# Side-chain substitutions in a minibinder for 7,8-dihydroneopterin aldolase

The target was 7,8-dihydroneopterin aldolase from a Bacteroidales bacterium.

Target sequence: MKSKIILSGMEFYAFHGCYNEEKEIGTRFKVDVVLRGDFEKAAKRDDLSQTVNYQSVYNDIKQIMSKSANIIESVAYQIIKTLKDKYPLVEKVEVTVYKLNPSLGGKTAWVAVELKS

Starting binder: GGKEMSYDQLIQFAESDPRLSRLILEFIEEELKEYGEELDAREVKRRAKEYLKERGFLFPARSAHALFMYFAEKNYDVEVIREKGKLKIVVRRR

The two are predicted to dock like this:
């Protein structure tokens, strides 16, 4: 049975950007993650060892968001790499990183990058 | 210690402390009165830290600015623009 674990709407204040003032001032970010895999054994057996600890996943993402990067594509990539490396039950990771209030010169609520492995 | 509060912890602290949340809202209004709707982001960061420090709340400048942004976005229309290499925070009453 194919299944997924969803962490949606995780909010952070972070310092990603290629301009010095973006790195100094920061802005708000949102992250959505979908972890795809087969979690049927965990569901049938009520067994934590057969699934992914989503608290641990959140903490991994929080740590990645705490380190300034130049572009949000790199942030999304690092999240995918970390989650695939750490959680062998995860077959595929889908990540969307939203940068809120982007400084594009016009009113824009957010810009986002979506990566899938 | 030297460990900065996480964003979640910072926001929860500010929302649970009525004096702090009120001071931040007062700071935003004072900024608008003194400087208008377009605020220099670096100066807001510095002034937010000093405003809170003078009133009994010590935060790193990055945390003070994050609090400013959180409460500004909750209570005002906020836009961040870049002008001649400087970030401006545009804050308009709803």
């Amino acid at each position: 049975m194919k299944s997924k674990i969803i962490l949606s709407g995780m909010e952070f204040y972070a310092f990603h950007g290629c301009y010095n003032e973006e790195k100094e001032i920061g802005t708000r970010f949102k992250v959505d993650v979908v972890l795809r895999g087969d979690f049927e054994k965990a569901a049938k057996r009520d067994d934590l060892s057969q699934t992914v600890n989503y608290q641990s996943v959140y903490n991994d993402i929080k740590q990645i968001m705490s380190k300034s990067a130049n572009i949000i594509e790199s942030v999304a990539y690092q999240i995918i790499k970390t989650l695939k490396d750490k959680y062998p039950l995860v077959e595929k990771v889908e990540v969307t990183v939203y940068k809120l209030n982007p400084s594009l010169g016009g009113k824009t609520a957010w810009v986002a990058v979506e990566l899938k492995s | 210690g030297g460990k900065e509060m996480s964003y979640d912890q910072l926001i929860q602290f500010a929302e649970s402390d009525p004096r702090l949340s009120r001071l931040i809202l007062e700071f935003i209004e004072e900024e608008l009165k003194e400087y208008g709707e377009e605020l220099d982001a670096r100066e807001v960061k510095r002034r937010a830290k000093e405003y809170l420090k003078e009133r009994g709340f010590l935060f790193p400048a990055r945390s003070a600015h994050a609090l400013f942004m959180y409460f500004a976005e909750k209570n005002y229309d906020v836009e961040v623009i870049r002008e001649k290499g400087k970030l401006k925070i545009v804050v308009r009453r709803r």

All structures here were predicted, and every verdict on binding was computed from them rather than measured.

## K45I + R62M

The starting design was the first template, the running best on which each candidate was built and against which it was judged. Binder K45, in helix 3, hydrogen-bonded to the backbone of target E24 and lay against I25, while R62, in helix 4, rested on target F15.

Replacing both was predicted to diminish binding. I45 and M62 still met I25 and F15, but the hydrogen bond disappeared, as did binder A41's contact with I25. Nonpolar contact alone was apparently not enough, though either substitution could have been responsible.

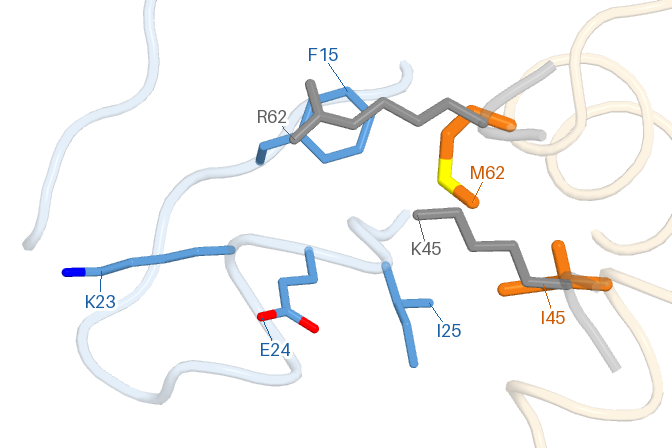
K45I and R62M near target F15, E24 and I25, with old side chains in gray, new ones in orange and target residues in blue. In every panel, a dashed line is a polar contact in that particular model; the discussion ignores those that don't recur across predictions.

## H65D

Binder H65, in helix 4, leaned on target I25. The aspartate candidate was a poorer predicted binder and could not be placed reliably on the target. A small carboxylate probably made an unsuitable neighbour for nonpolar I25 and acidic E24.

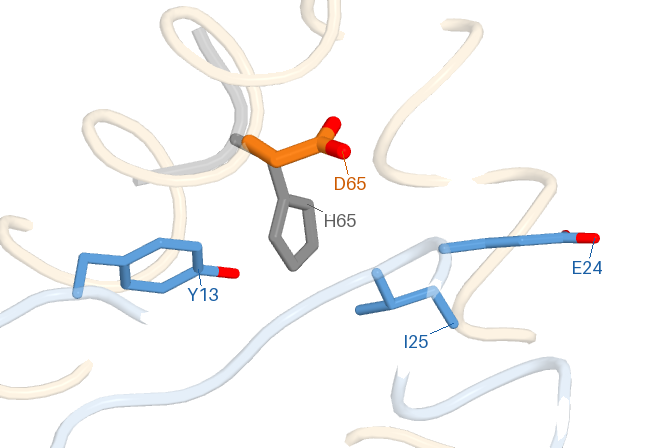
H65D with target Y13, E24 and I25.

## Q9E + V80K

Binder Q9, in helix 1, had no consistent partner, while V80, in strand 2, touched target N101.

This candidate outperformed the template in silico and replaced it. E9 still made no lasting contact, but K80 reached target S103, and binder V78 gained a backbone hydrogen bond to N101, while binder E79 lost its hold on target K107. Strand 2 may have settled more favorably against this loop, though neither substitution was tested alone.

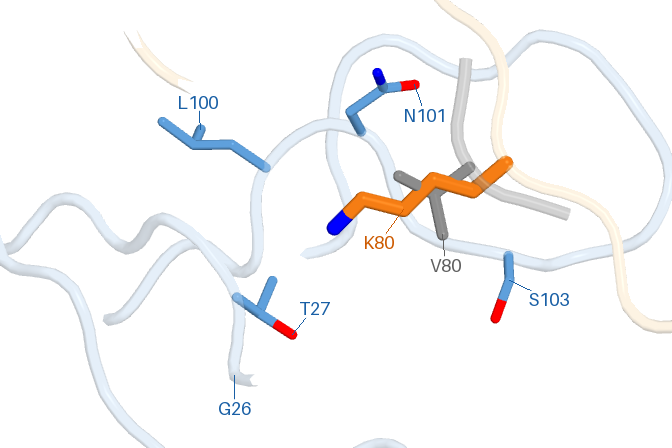
V80K beside target L100, N101 and S103.

## S6W + R42K

Binder S6, in the loop before helix 1, hydrogen-bonded to target K62. R42, in helix 3, formed salt bridges with target E21 and E24.

The pair was predicted to boost binding, and both were carried forward. W6 spread across K62, Q63 and S66 on a target helix, while K42 touched both glutamates and kept the E24 salt bridge. Binder R82 also gained a hydrogen bond to target S103. The broad indole ring plausibly buried more surface, but its contribution could not be separated from the lysine's.

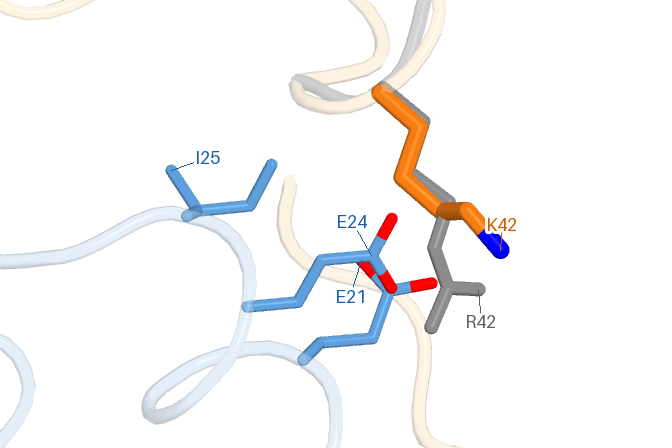
R42K facing target E21, E24 and I25.

## Y7F + D8E

In helix 1, binder Y7 lay along target strand residues E11, F12 and Y13. Its neighbour D8 hydrogen-bonded to target Y58 and formed a salt bridge with target K62.

By the model, this candidate was much less likely to bind. F7 moved to target F15, and E8 to F12 and the Y13 backbone, while binder K42 and K45 lost their polar links to E24. Removing a hydroxyl and adding a methylene, small changes on paper, seemed together to have shifted the helix.

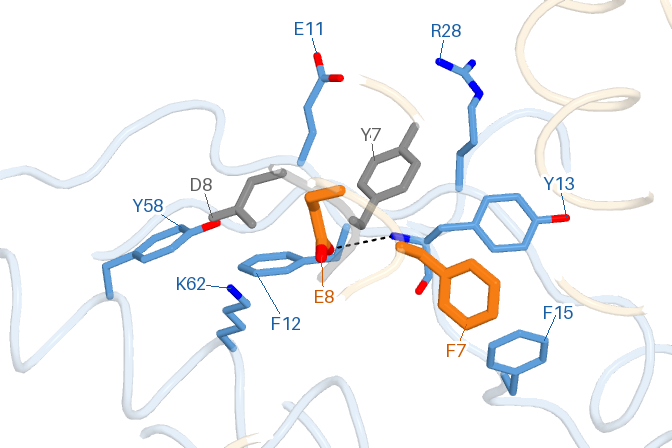
Y7F and D8E among target E11, F12, Y13, F15, Y58 and K62.

## R62K

Binder R62 rested on the ring of target F15. Lysine preserved its charge, yet was predicted to be very harmful. The F15 contact persisted, and only binder R82's hydrogen bond to target S103 was lost, so the contacts explained little. Arginine's flat guanidinium group may suit an aromatic face better than lysine or the earlier methionine could.

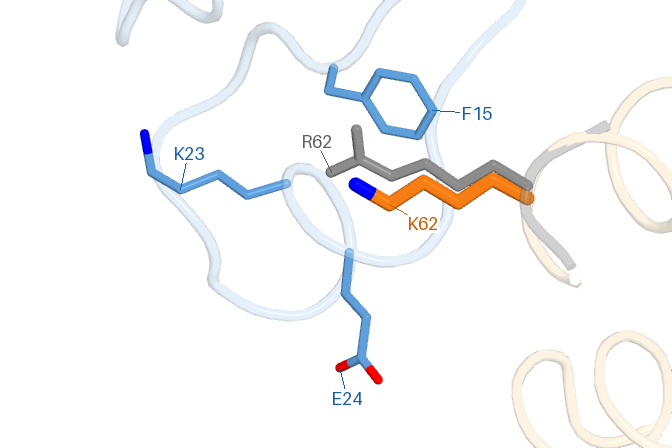
R62K near target F15, K23 and E24.

## A66P + R82I

Binder A66, in helix 4, touched target Y13. R82, in strand 2, lay against target Y19 and hydrogen-bonded to S103.

Together the substitutions were predicted to be harmless but no improvement, so the template stayed. P66 still met Y13, and I82 touched both Y19 and S103. Binder K80 gained a hydrogen bond to the target N101 backbone, while D8 lost its bond to Y58. Position 82 apparently could do without a charge in this setting.

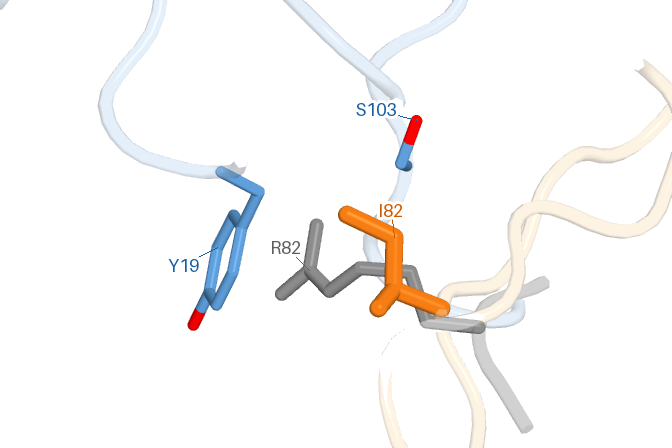
R82I next to target Y19 and S103.

## E73F

From helix 4, binder E73 formed a salt bridge with target R28 and a hydrogen bond with N101. Phenylalanine here was predicted to diminish binding sharply, and no dependable arrangement of the complex emerged. The ring could supply neither interaction, suggesting that this polar site needed the carboxylate.

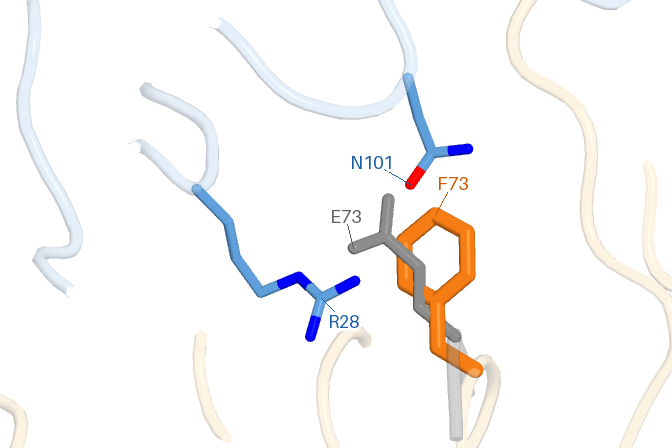
E73F with target R28 and N101.

## K45S

Binder K45 stretched past target I25 and hydrogen-bonded to the E24 backbone. The serine candidate underperformed badly in silico. S45 had no persistent partner, and binder A41 and M69 lost contact with target I25 and Y13, respectively. Like the earlier isoleucine, serine could not replace the hydrogen bond, and it was presumably too short even to cover I25.

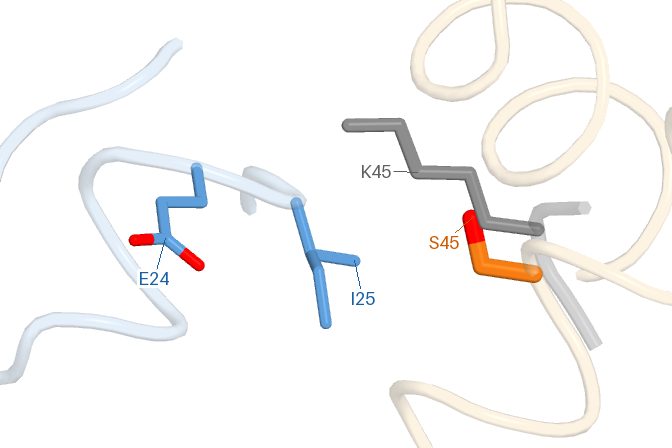
K45S beside target E24 and I25.

## K42E + E73R

These substitutions reversed the charges of binder K42, which paired with target E24, and binder E73, which paired with target R28.

The result was a far poorer predicted binder whose position on the target remained uncertain. Each salt bridge would have become a meeting of like charges, so repulsion was the likely cause, at either site or both.

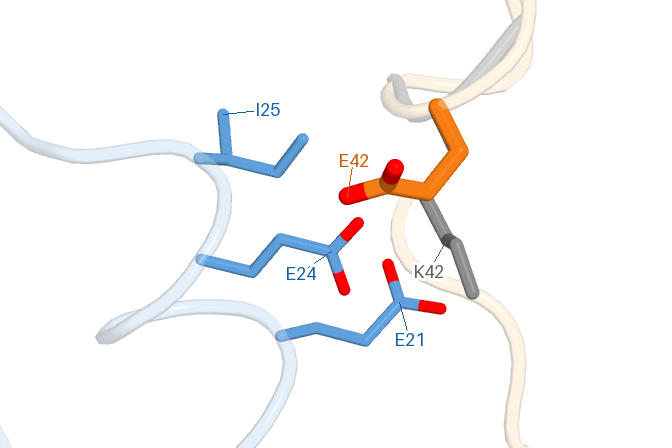
K42E, laid onto the template's pose, with target E21, E24 and I25.

## A66P + L87S

Binder A66 touched target Y13. L87, in strand 3, made a backbone hydrogen bond to target E21 and rested against I25.

This combination was predicted to be severely harmful, and the model found no trustworthy placement. Since A66P had been tolerated alongside R82I, suspicion fell on L87S, which removed hydrophobic cover from I25.

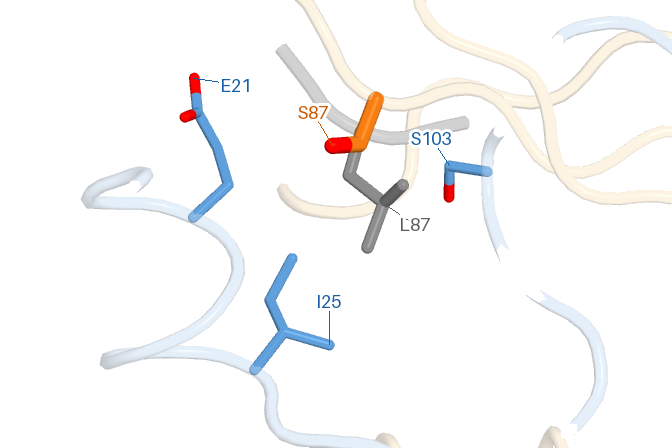
L87S near target E21, I25 and S103.

## Y7M + E79S

Binder Y7 covered target E11, F12 and Y13, whereas E79, in strand 2, only grazed target N101 and G105 to K107.

The model rated this candidate far less likely to bind. M7 slid to Y13 and F15, and S79 merely brushed N101. Binder D8 abandoned target Y58 and K62 for F12 and the Y13 backbone. The resemblance to the shift under Y7F + D8E suggested that tyrosine helped position helix 1.

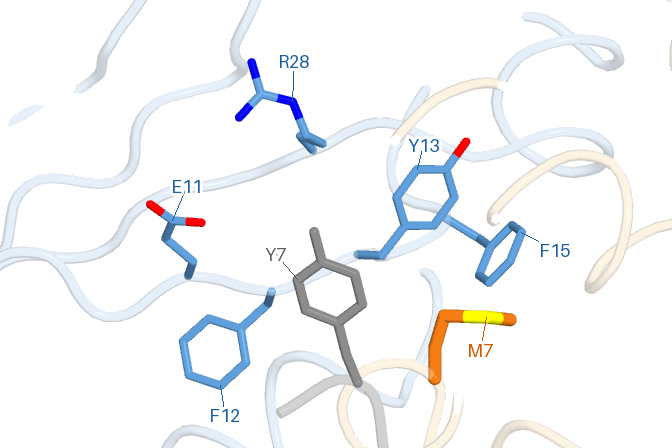
Y7M alongside target E11, F12, Y13 and F15.

## Y7F + R62K

Binder Y7 sat on target E11, F12 and Y13, and binder R62 on target F15.

Changing both was predicted to diminish binding greatly. F7 kept F12 and Y13 but lost E11, and the new lysine stayed on F15. Binder L87 also lost its backbone bond to target E21. R62K had been enough for a large predicted drop by itself, so this said little about the tyrosine hydroxyl.

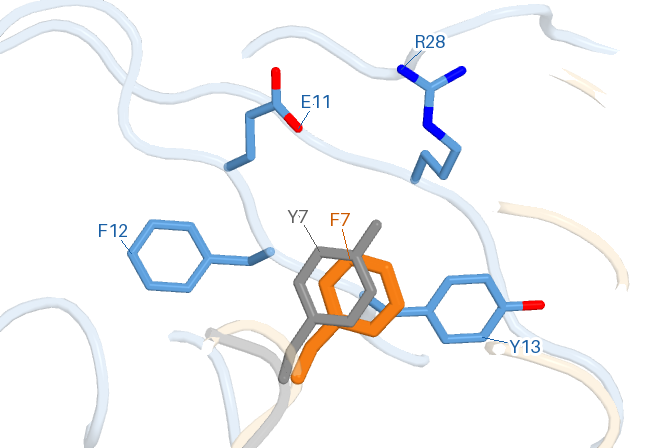
Y7F with target E11, F12, Y13 and R28.

## Y7E + A66L

Binder Y7 and A66 both contacted target Y13, with Y7 also reaching E11 and F12.

The candidate fell far short of the template in silico. It docked differently, with E7 and L66 only skimming target I25. An acid near target E11, the missing aromatic ring or crowding by leucine could each have disrupted the original fit.

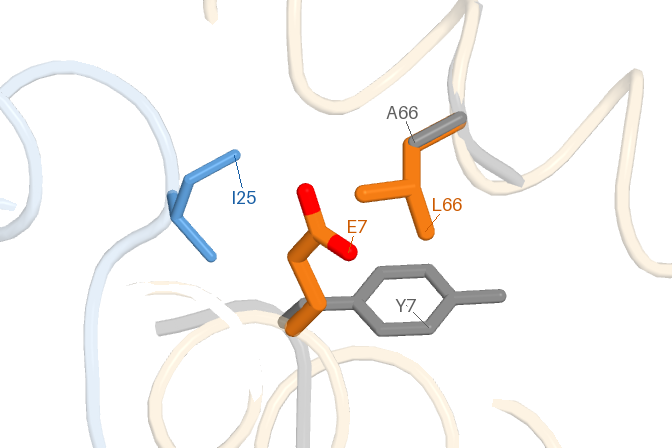
Y7E and A66L near target I25, with the old binder laid onto the new pose.

## V78L + L87A

Binder V78, in strand 2, and L87 made backbone hydrogen bonds to target N101 and E21, respectively, and L87 also touched I25.

This was a much poorer predicted binder, with no well-defined docking position. The new residues could in principle make the same backbone bonds, which pointed to side-chain fit. Shortening L87 echoed the serine result, although V78L may have contributed.

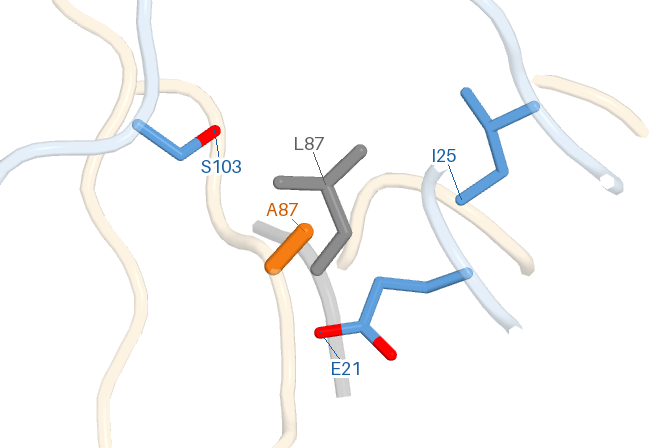
L87A near target E21, I25 and S103.

## R62K + L87M

Binder R62 lay on target F15, while L87 held target E21 and I25.

These substitutions were predicted to be highly harmful, and the binder adopted another orientation. Its new lysine formed a salt bridge with target E24, and M87 had no stable partner. The new ion pair evidently did not compensate, and with R62K present, methionine's own effect stayed unclear.

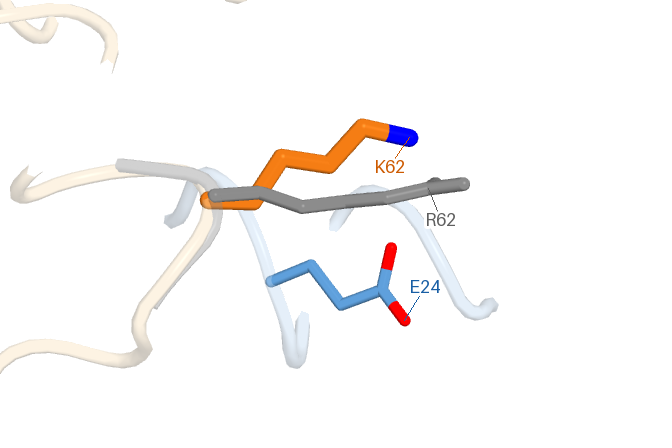
R62K with target E24, the old binder laid onto the new pose.

## M5L

Binder M5, in the loop before helix 1, made no sustained contact with the target. Leucine was predicted to be helpful, and this candidate became the template. L5 had no lasting contact either, so the interface offered no explanation. It may have steadied the neighbouring W6, Y7 and D8.

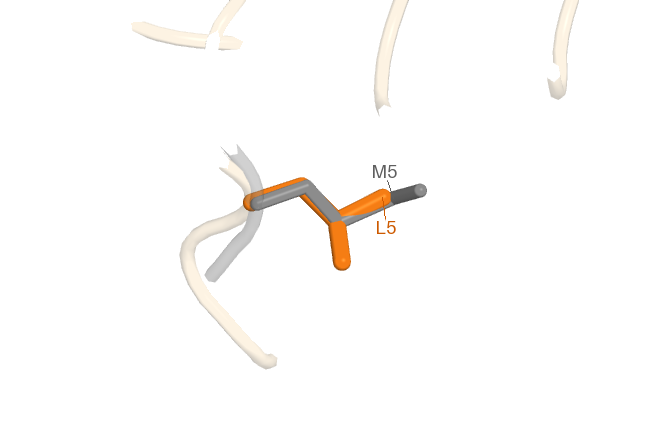
M5L, with no target residue close enough to be drawn.

## W6R + R82V

Binder W6 covered target K62, Q63 and S66, and R82 touched target Y19 and S103.

By the model, binding became much less likely, and the template was retained. R6 brought a positive charge close to target K62, while V82 scarcely reached S103. Given the earlier tolerance of I82, W6R was the likelier cause, though the shorter valine may also have mattered.

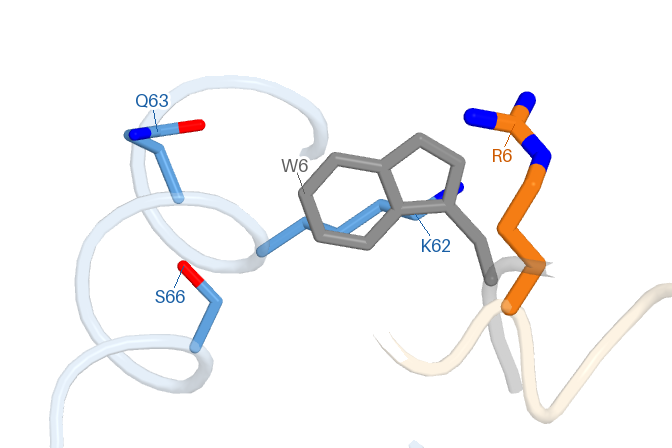
W6R facing target K62, Q63 and S66.

## The final design

The best design overall carried M5L + S6W + Q9E + R42K + V80K. It was a far better predicted binder than the starting design, with a confidently modelled interface.

Final binder: GGKELWYDELIQFAESDPRLSRLILEFIEEELKEYGEELDAKEVKRRAKEYLKERGFLFPARSAHALFMYFAEKNYDVEKIREKGKLKIVVRRR

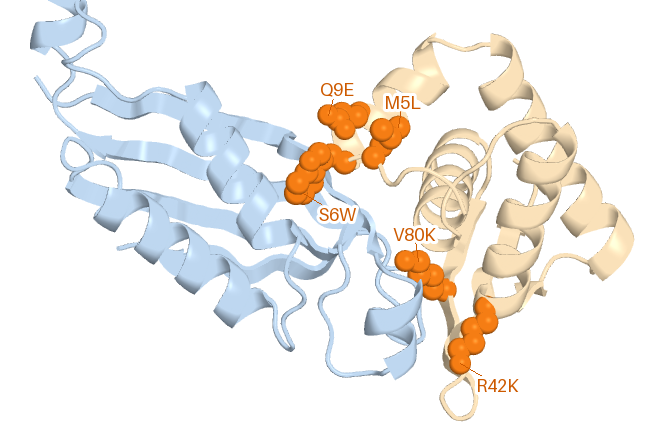
The final complex, with the target in pale blue, the binder in pale orange and side chains that differ from the start as orange spheres.

## What the predictions favor

Around target E21, E24 and I25, the predictions favor long basic side chains at binder positions 42 and 45, with A41, H65 and L87 covering I25. On the target's E11 to F15 stretch, they favor tyrosine at binder position 7, arginine at 62, and a compact residue at 66 that joins M69 against Y13.

The target's basic residues are best met by acids, with binder E73 facing R28 and D8 facing K62, beside the broad ring of W6. Binder V78, K80 and R82 line the target's N101 to S103 loop, where position 82 appears to tolerate isoleucine. Leucine is preferred to methionine at binder position 5.

The clearest substitutions to avoid, each tested alone, are K45S, R62K, H65D and E73F. Combined substitutions also argue against replacing binder Y7, shrinking L87, or placing like charges opposite target E24, R28 or K62.